Client: The target is gluconokinase from Actinomycetes: MRADSIRQSAPRIVVMGVSGCGKSTIGEALGQLLGLPFADADDFHSAANIAKMTGGTSLTDVNRWPWLDAVGQWLGEHDSGAVVACSALRSTYRDRIRTHCPDAYFVHLAGPIVLAVRRVGARRDHYMPSTLVGSQYDTLEALHDEESGTTISFDQPRDAVLEELLVVLNGGARP

The starting minibinder is: MTKKQIFKKALKVYDDMAEMGMSESFIYRILFNMLKNYLKEKKGVDDVSDELVKEFIEEFFPYLLEVKENGGDFDDD

Predicted structure:
């Protein structure tokens, strides 16, 4: 089975993209299919940084790098593979993760802004303006050719995203 | 602290979280707790209801949209 072959390679995967792209949904489902641990990068913010944000203190580069270090360290310590959902919008953020996990494989869930806006706006448990999605598209730097990873459209059903991803992970080529 | 002052602080933190790529739900939670703390301090109480905080955060989002539409140069008088 394709999943067994992928699991044996012990992949360390970062599912990345803007708000509304489905990184946690796809990442969690991928972890289940491969039998690998899954984490969300938002769970790695330090108590000190959470207190600063909650107290209204602006964050600096000094605050963001420890967060990305924690994500990279968590991913890299999993000798049998793991999946993390992390927006990883800038190449320098991805570089920081790679300092702790040089073989990190980035899966960029890419798609049209109008669909990402629609998905964020459909949340039932809280209101969040769609301007967040716009800001994140402005920040987003697509994967460079030299970066280990792949870009997959989120403008398709979840199962189609997962199937395309499994094909890429199993050999880097479509059957 | 005035409502406008806390809204300016909240906007600054929102911009930082957005640039770092934090999720919408995480950003909402941080803003919720920030504004909850403001309301507790403003009213001199140990707790406020979630519904009061939700009503207050719903005042913040129109402010945020107005600032973003005007290029981020919104001034109070």
């Amino acid at each position: 089975m394709r999943a067994d072959s992928i699991r044996q390679s012990a992949p360390r995967i970062v599912v990345m993209g803007v708000s509304g792209c489905g990184k946690s949904t796809i990442g969690e489902a991928l972890g289940q299919l491969l039998g690998l641990p899954f984490a969300d990068a938002d769970d790695f913010h330090s108590a000190a940084n959470i207190a600063k944000m909650t107290g209204g203190t602006s964050l600096t580069d000094v605050n963001r790098w420890p967060w990305l270090d924690a994500v990279g360290q968590w991913l890299g310590e999993h000798d049998s593979g793991a999946v993390v959902a992390c927006s990883a919008l800038r190449s320098t953020y991805r570089d920081r993760i790679r300092t702790h996990c040089p073989d990190a494989y980035f899966v960029h869930l890419a798609g049209p802004i109008v669909l990402a806006v629609r998905r964020v706006g459909a949340r039932r448990d809280h209101y969040m303006p769609s301007t967040l999605v716009g800001s994140q598209y402005d920040t987003l730097e697509a994967l460079h050719d030299e970066e280990s990873g792949t870009t997959i459209s989120f403008d398709q059903p979840r199962d189609a995203v997962l199937e395309e991803l499994l094909v890429v992970l199993n050999g880097g080529a479509r059957p | 602290m005035t409502k406008k002052q806390i809204f300016k602080k909240a906007l600054k933190v929102y911009d930082d979280m957005a640039e770092m790529g934090m999720s919408e739900s995480f950003i909402y939670r941080i803003l919720f707790n920030m504004l909850k703390n403001y309301l507790k301090e403003k009213k001199g109480v140990d707790d406020v209801s979630d519904e009061l905080v939700k009503e207050f955060i719903e005042e913040f989002f129109p402010y945020l949209l107005e600032v973003k539409e005007n290029g981020g140069d919104f001034d109070d008088d």

Where do they meet?

Consultant: The binder's first two helices and connecting loop lie against target M53, L59, M128 and L132, with charged D42, R64, R90 and R123 nearby. All structures and binding effects here are computed and would need confirming by experiment. Positions refer to the binder, and residue names to the target unless I specify otherwise.

Client: The first candidate has D to T at position 16, M to W at 20, S to D at 25 and M to L at 34. How does it fare?

Consultant: Originally, 16 hydrogen-bonds to S58 and L59, 20 contacts L59, R64 and W67, 25 grazes H126, and 34 meets T54 and G56. The set is predicted to be neutral, so the starting design remains the parent, our running best. Tryptophan adds H45 and N63, and aspartate pairs with R123, perhaps offsetting the hydrogen bonds lost at 16.

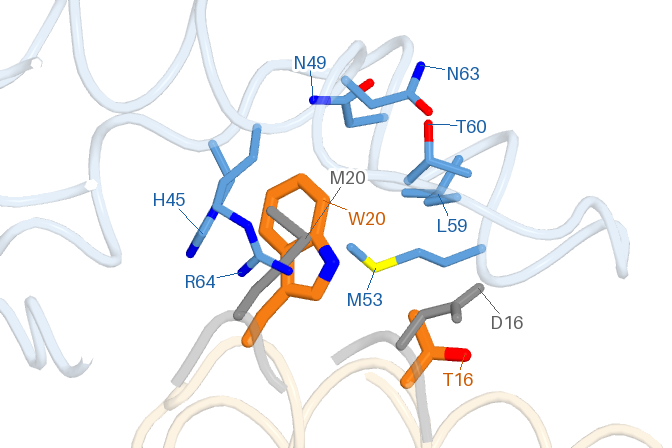
M to W at 20 and D to T at 16 near target H45, M53 and L59, with old side chains gray, new ones orange and target residues blue. Here and below, any dashes link polar atoms that lie close in one sampled model; some don't hold up in repeat predictions, and the text doesn't count them.

Client: What about M to D at position 20?

Consultant: Methionine rests against L59, R64 and W67. Predicted binding is unchanged. A salt bridge to R64 may compensate for lost hydrophobic contact.

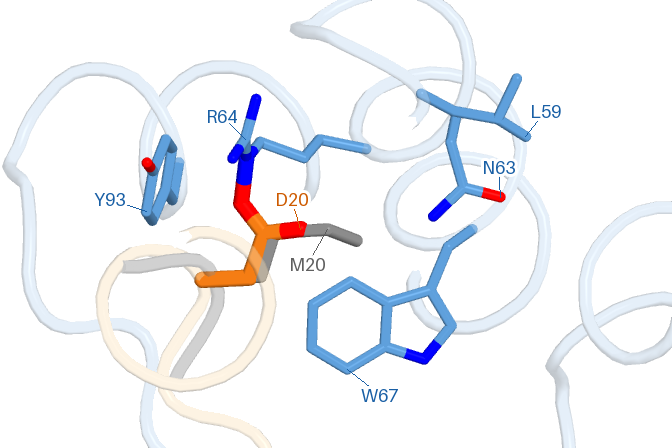
M to D at 20 beside target L59, R64 and W67.

Client: And G to Q at position 21, M to R at 22 and S to K at 25?

Consultant: Glycine's backbone bonds to S87, methionine contacts H45, M53 and Q136, and serine brushes H126. The modelled interface deteriorates. Glutamine reaches L89 and Y93, and lysine Y127. Arginine pairs with D42 but abandons methionine's partners, one possible cost.

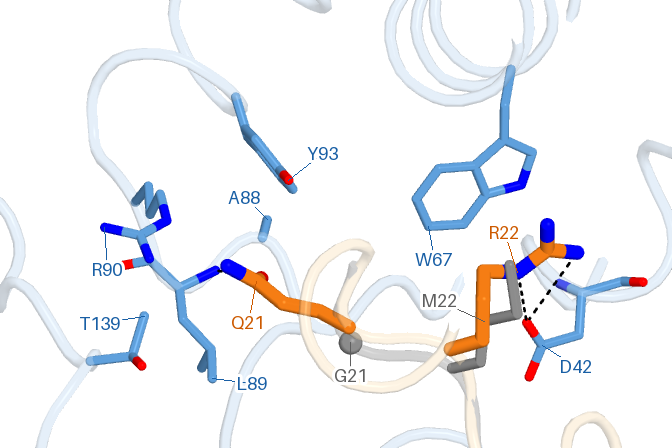
M to R at 22 and G to Q at 21 near target D42, L89 and Y93.

Client: M to R at position 17?

Consultant: That methionine lies against M53. Predicted binding is much weaker, and the binder cannot be placed reliably. A charge probably suits this nonpolar spot badly.

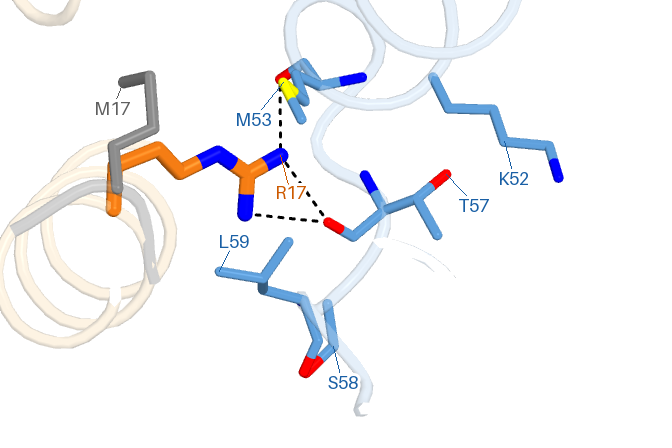
M to R at 17 near target M53 and L59.

Client: Consider E to Q at position 19, S to Y at 23, I to Y at 30 and M to H at 34.

Consultant: Glutamate pairs with R64 and R90, serine bonds to D42, isoleucine touches M53, and methionine meets T54 and G56. This is a far poorer predicted binder, with no trustworthy binding geometry. The tyrosines may crowd the interface, but no edit can be singled out.

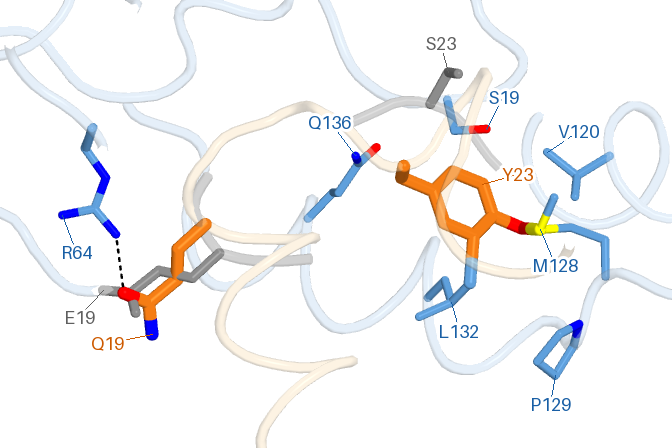
E to Q at 19 and S to Y at 23 with target S19, R64 and Q136.

Client: K to E at position 12, F to Y at 26 and K to T at 68?

Consultant: The lysines touch S58 and T131 respectively, and phenylalanine contacts D42, H45 and M53. These edits are predicted to impair binding. Threonine keeps T131, but glutamate only skims S58 and tyrosine trades M53 for I50, possibly loosening the hydrophobic core of the interface.

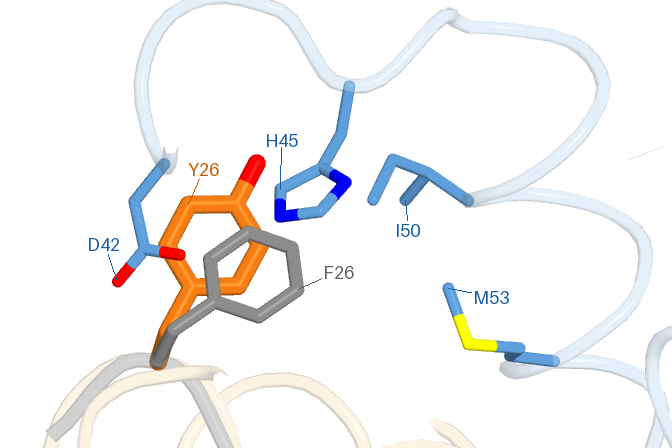
F to Y at 26 among target D42, H45, I50 and M53.

Client: How about S to D at position 23, E to K at 24 and I to M at 27?

Consultant: Serine bonds to D42, glutamate to S19 and R123, and isoleucine contacts M128 and L132. The combination is predicted to be deleterious. Position 23 keeps only its backbone bond, 24 loses its salt bridge, and 27 loses M128. Like charges near D42 and R123 may contribute.

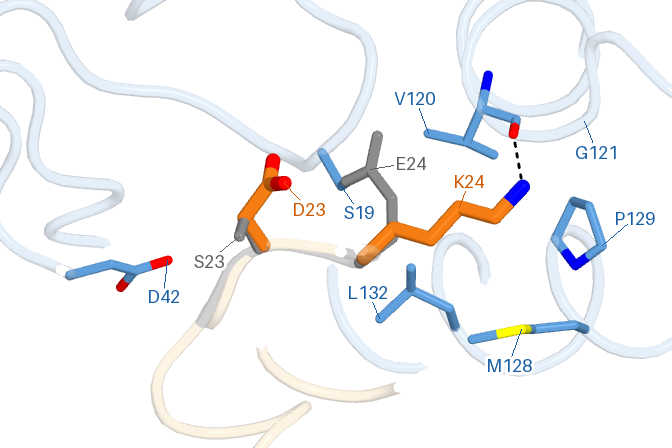
E to K at 24 and S to D at 23 near target S19, D42 and V120.

Client: D to A at position 16?

Consultant: Aspartate hydrogen-bonds to S58 and the L59 backbone. The edit is predicted to be neutral. Alanine hardly reaches either, suggesting those bonds add little over bonding to water.

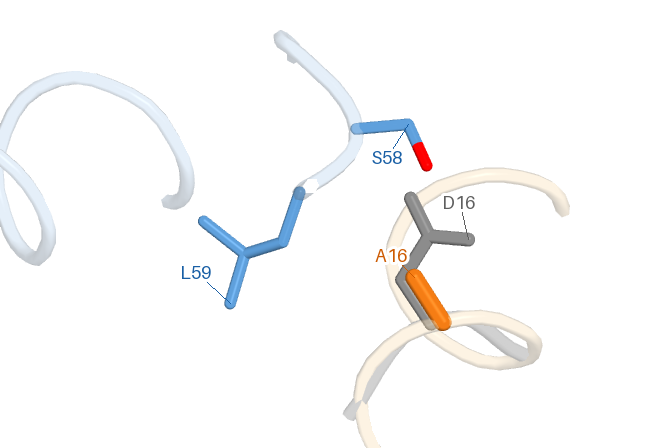
D to A at 16 beside target S58 and L59.

Client: S to E at position 25?

Consultant: Serine only grazes H126. The modelled interface holds level. Glutamate finds no lasting partner, probably facing solvent.

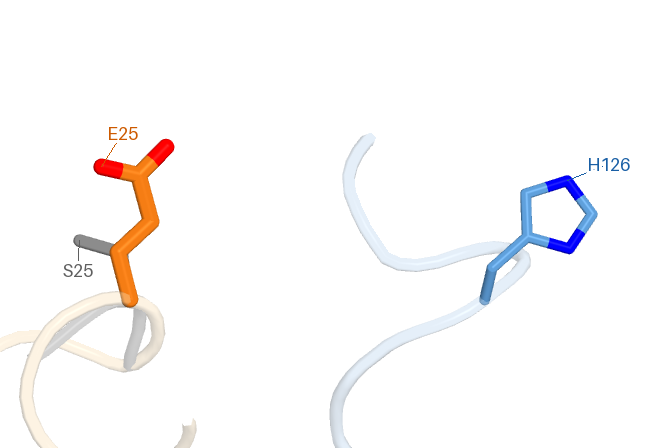
S to E at 25 near target H126.

Client: M to Y at position 34?

Consultant: Methionine sits against T54 and G56. Predicted binding is weaker. Tyrosine adds G55, while binder K12 loses S58 and binder V13 loses M53, so the ring may displace the first helix.

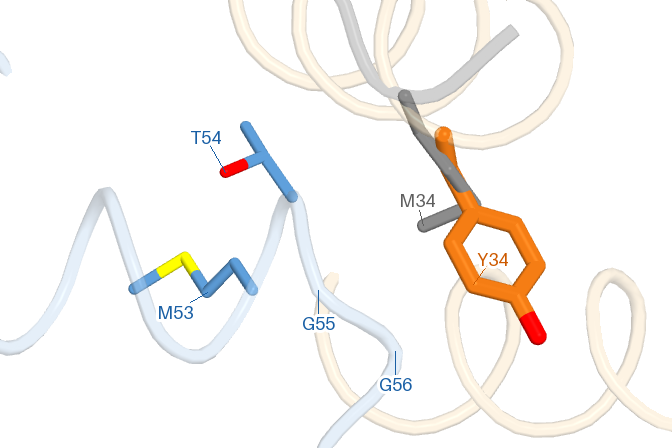
M to Y at 34 beside target T54, G55 and G56.

Client: E to D at position 24?

Consultant: Glutamate bonds to S19, pairs with R123 and contacts V120 and M128. The edit is predicted to improve binding, making this candidate the parent. Aspartate keeps those partners and adds a hydrogen bond to H126, so the shorter acid seems to fit better.

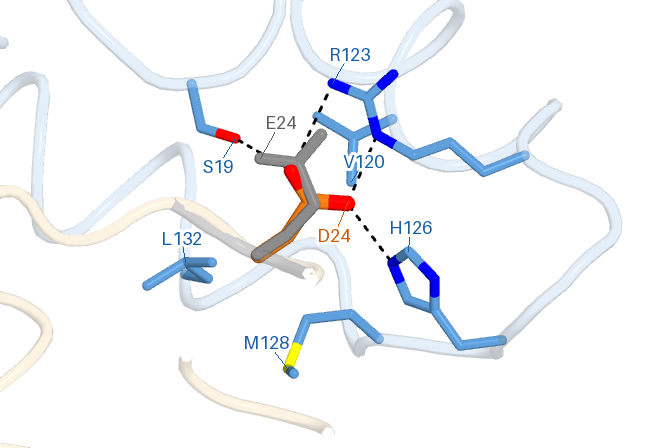
E to D at 24 among target S19, R123 and H126.

Client: From there, V to I at position 13, D to Y at 24 and F to Y at 61?

Consultant: Valine touches M53 and G56, aspartate holds S19, R123 and H126, and phenylalanine covers Y127 through P129. This candidate is a poorer predicted binder. Position 61 gains a bond to the Y127 backbone, but 13 leaves M53 and 24 gives up R123 and H126, plausibly the greater cost.

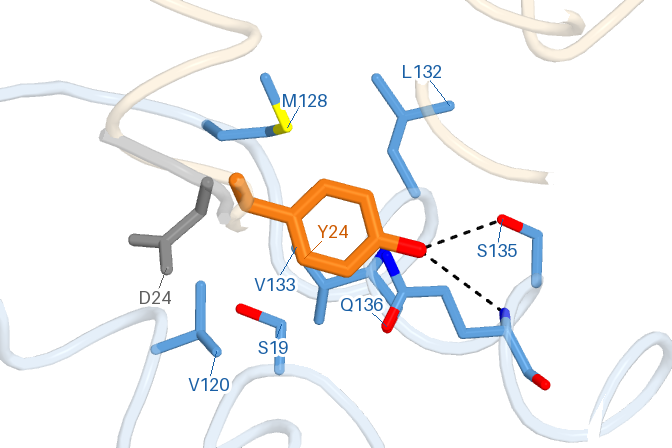
D to Y at 24 near target S19, V120 and Q136.

Client: E to R at position 19?

Consultant: In this parent, glutamate forms a salt bridge with R90. Predicted binding stays about the same. Arginine merely brushes L89, Y93 and T139, so the bridge appears dispensable.

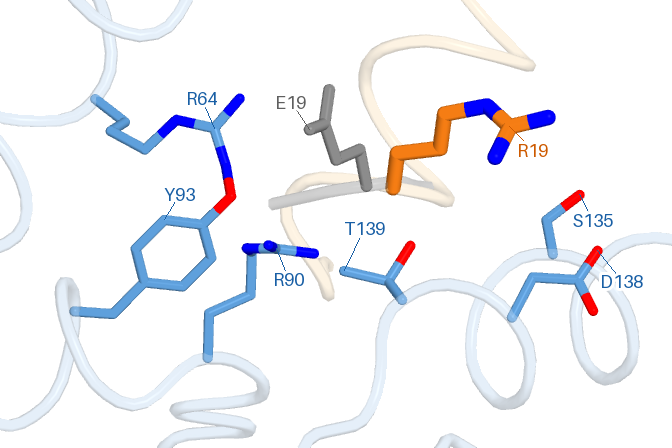
E to R at 19 near target R64, R90 and Y93.

Client: Y to F at position 14, D to I at 16, M to W at 20 and M to L at 22?

Consultant: Tyrosine bonds to the L132 backbone, and aspartate to S58 and L59. Position 20 contacts L59, R64 and W67, and 22 contacts H45, M53 and Q136. The modelled interface improves, and this becomes the parent. Phenylalanine adds M128 and P129, isoleucine and tryptophan both reach M53, and leucine loses the backbone bond to Q136. Broader hydrophobic contact may explain it, though the credit cannot be divided.

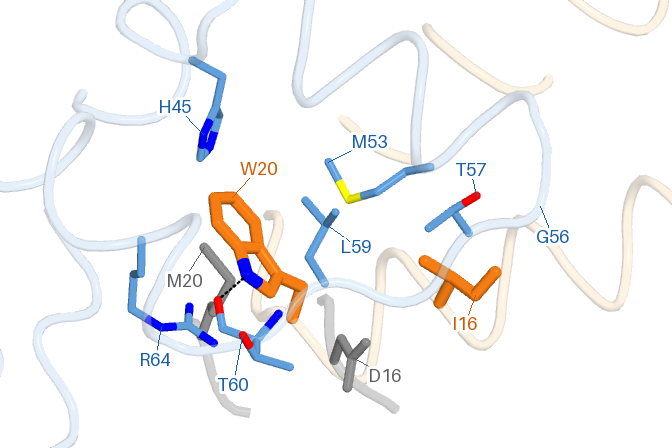
M to W at 20 and D to I at 16 near target H45, M53 and L59.

Client: I to T at position 16, L back to M at 22 and M to L at 34?

Consultant: Isoleucine contacts M53 and G56 through S58, leucine meets H45 and M53, and methionine now scarcely reaches T54. Predicted binding is much stronger, and all these edits are kept. Threonine settles against L59, 22 regains its backbone bond to Q136, and 34 engages T54 and G56. The edits at 16 and 34 also appear in the neutral first candidate, so any benefit probably depends on context.

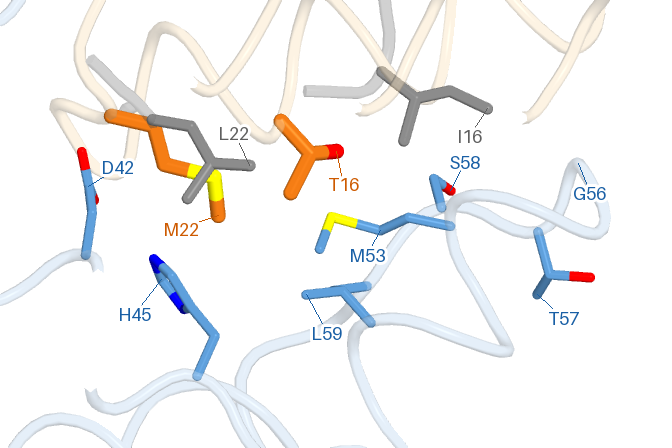
L to M at 22 and I to T at 16 near target H45, M53 and L59.

Client: Which design is best overall?

Consultant: That last candidate, a far better predicted binder than the start, with a confidently modelled interface: MTKKQIFKKALKVFDTMAEWGMSDSFIYRILFNLLKNYLKEKKGVDDVSDELVKEFIEEFFPYLLEVKENGGDFDDD

It carries binder F14, T16, W20, D24 and L34.

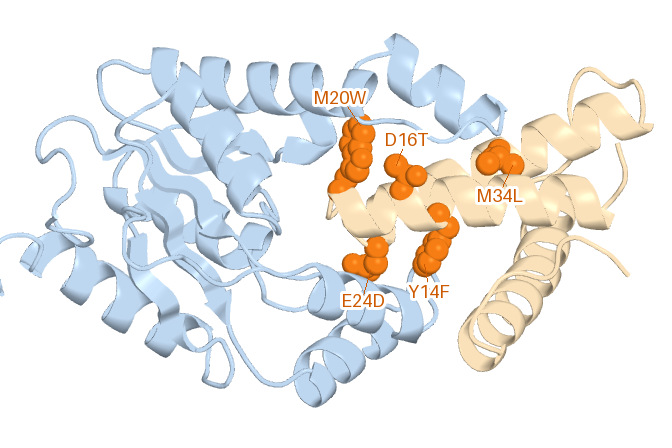
The final complex, target pale blue and binder pale orange, with side chains that differ from the start as orange spheres.

Client: What does this target want?

Consultant: The predictions favor nonpolar side chains around M53 at positions 13, 17, 22, 26 and 30, and along M128 to L132 at 14, 27 and 61. They favor aspartate at 24, facing R123 and H126, the only gain traced to a single edit. The best design also has tryptophan at 20, leucine at 34, and small loop residues at 21 and 23 bonding to S87 and D42. Positions 16, 19, 20 and 25 tolerate some variety. Avoid arginine at 17 and tyrosine at 34, and probably losing the acid at 24 or putting bulk or charge at 21 through 23, though those edits appear only in combinations.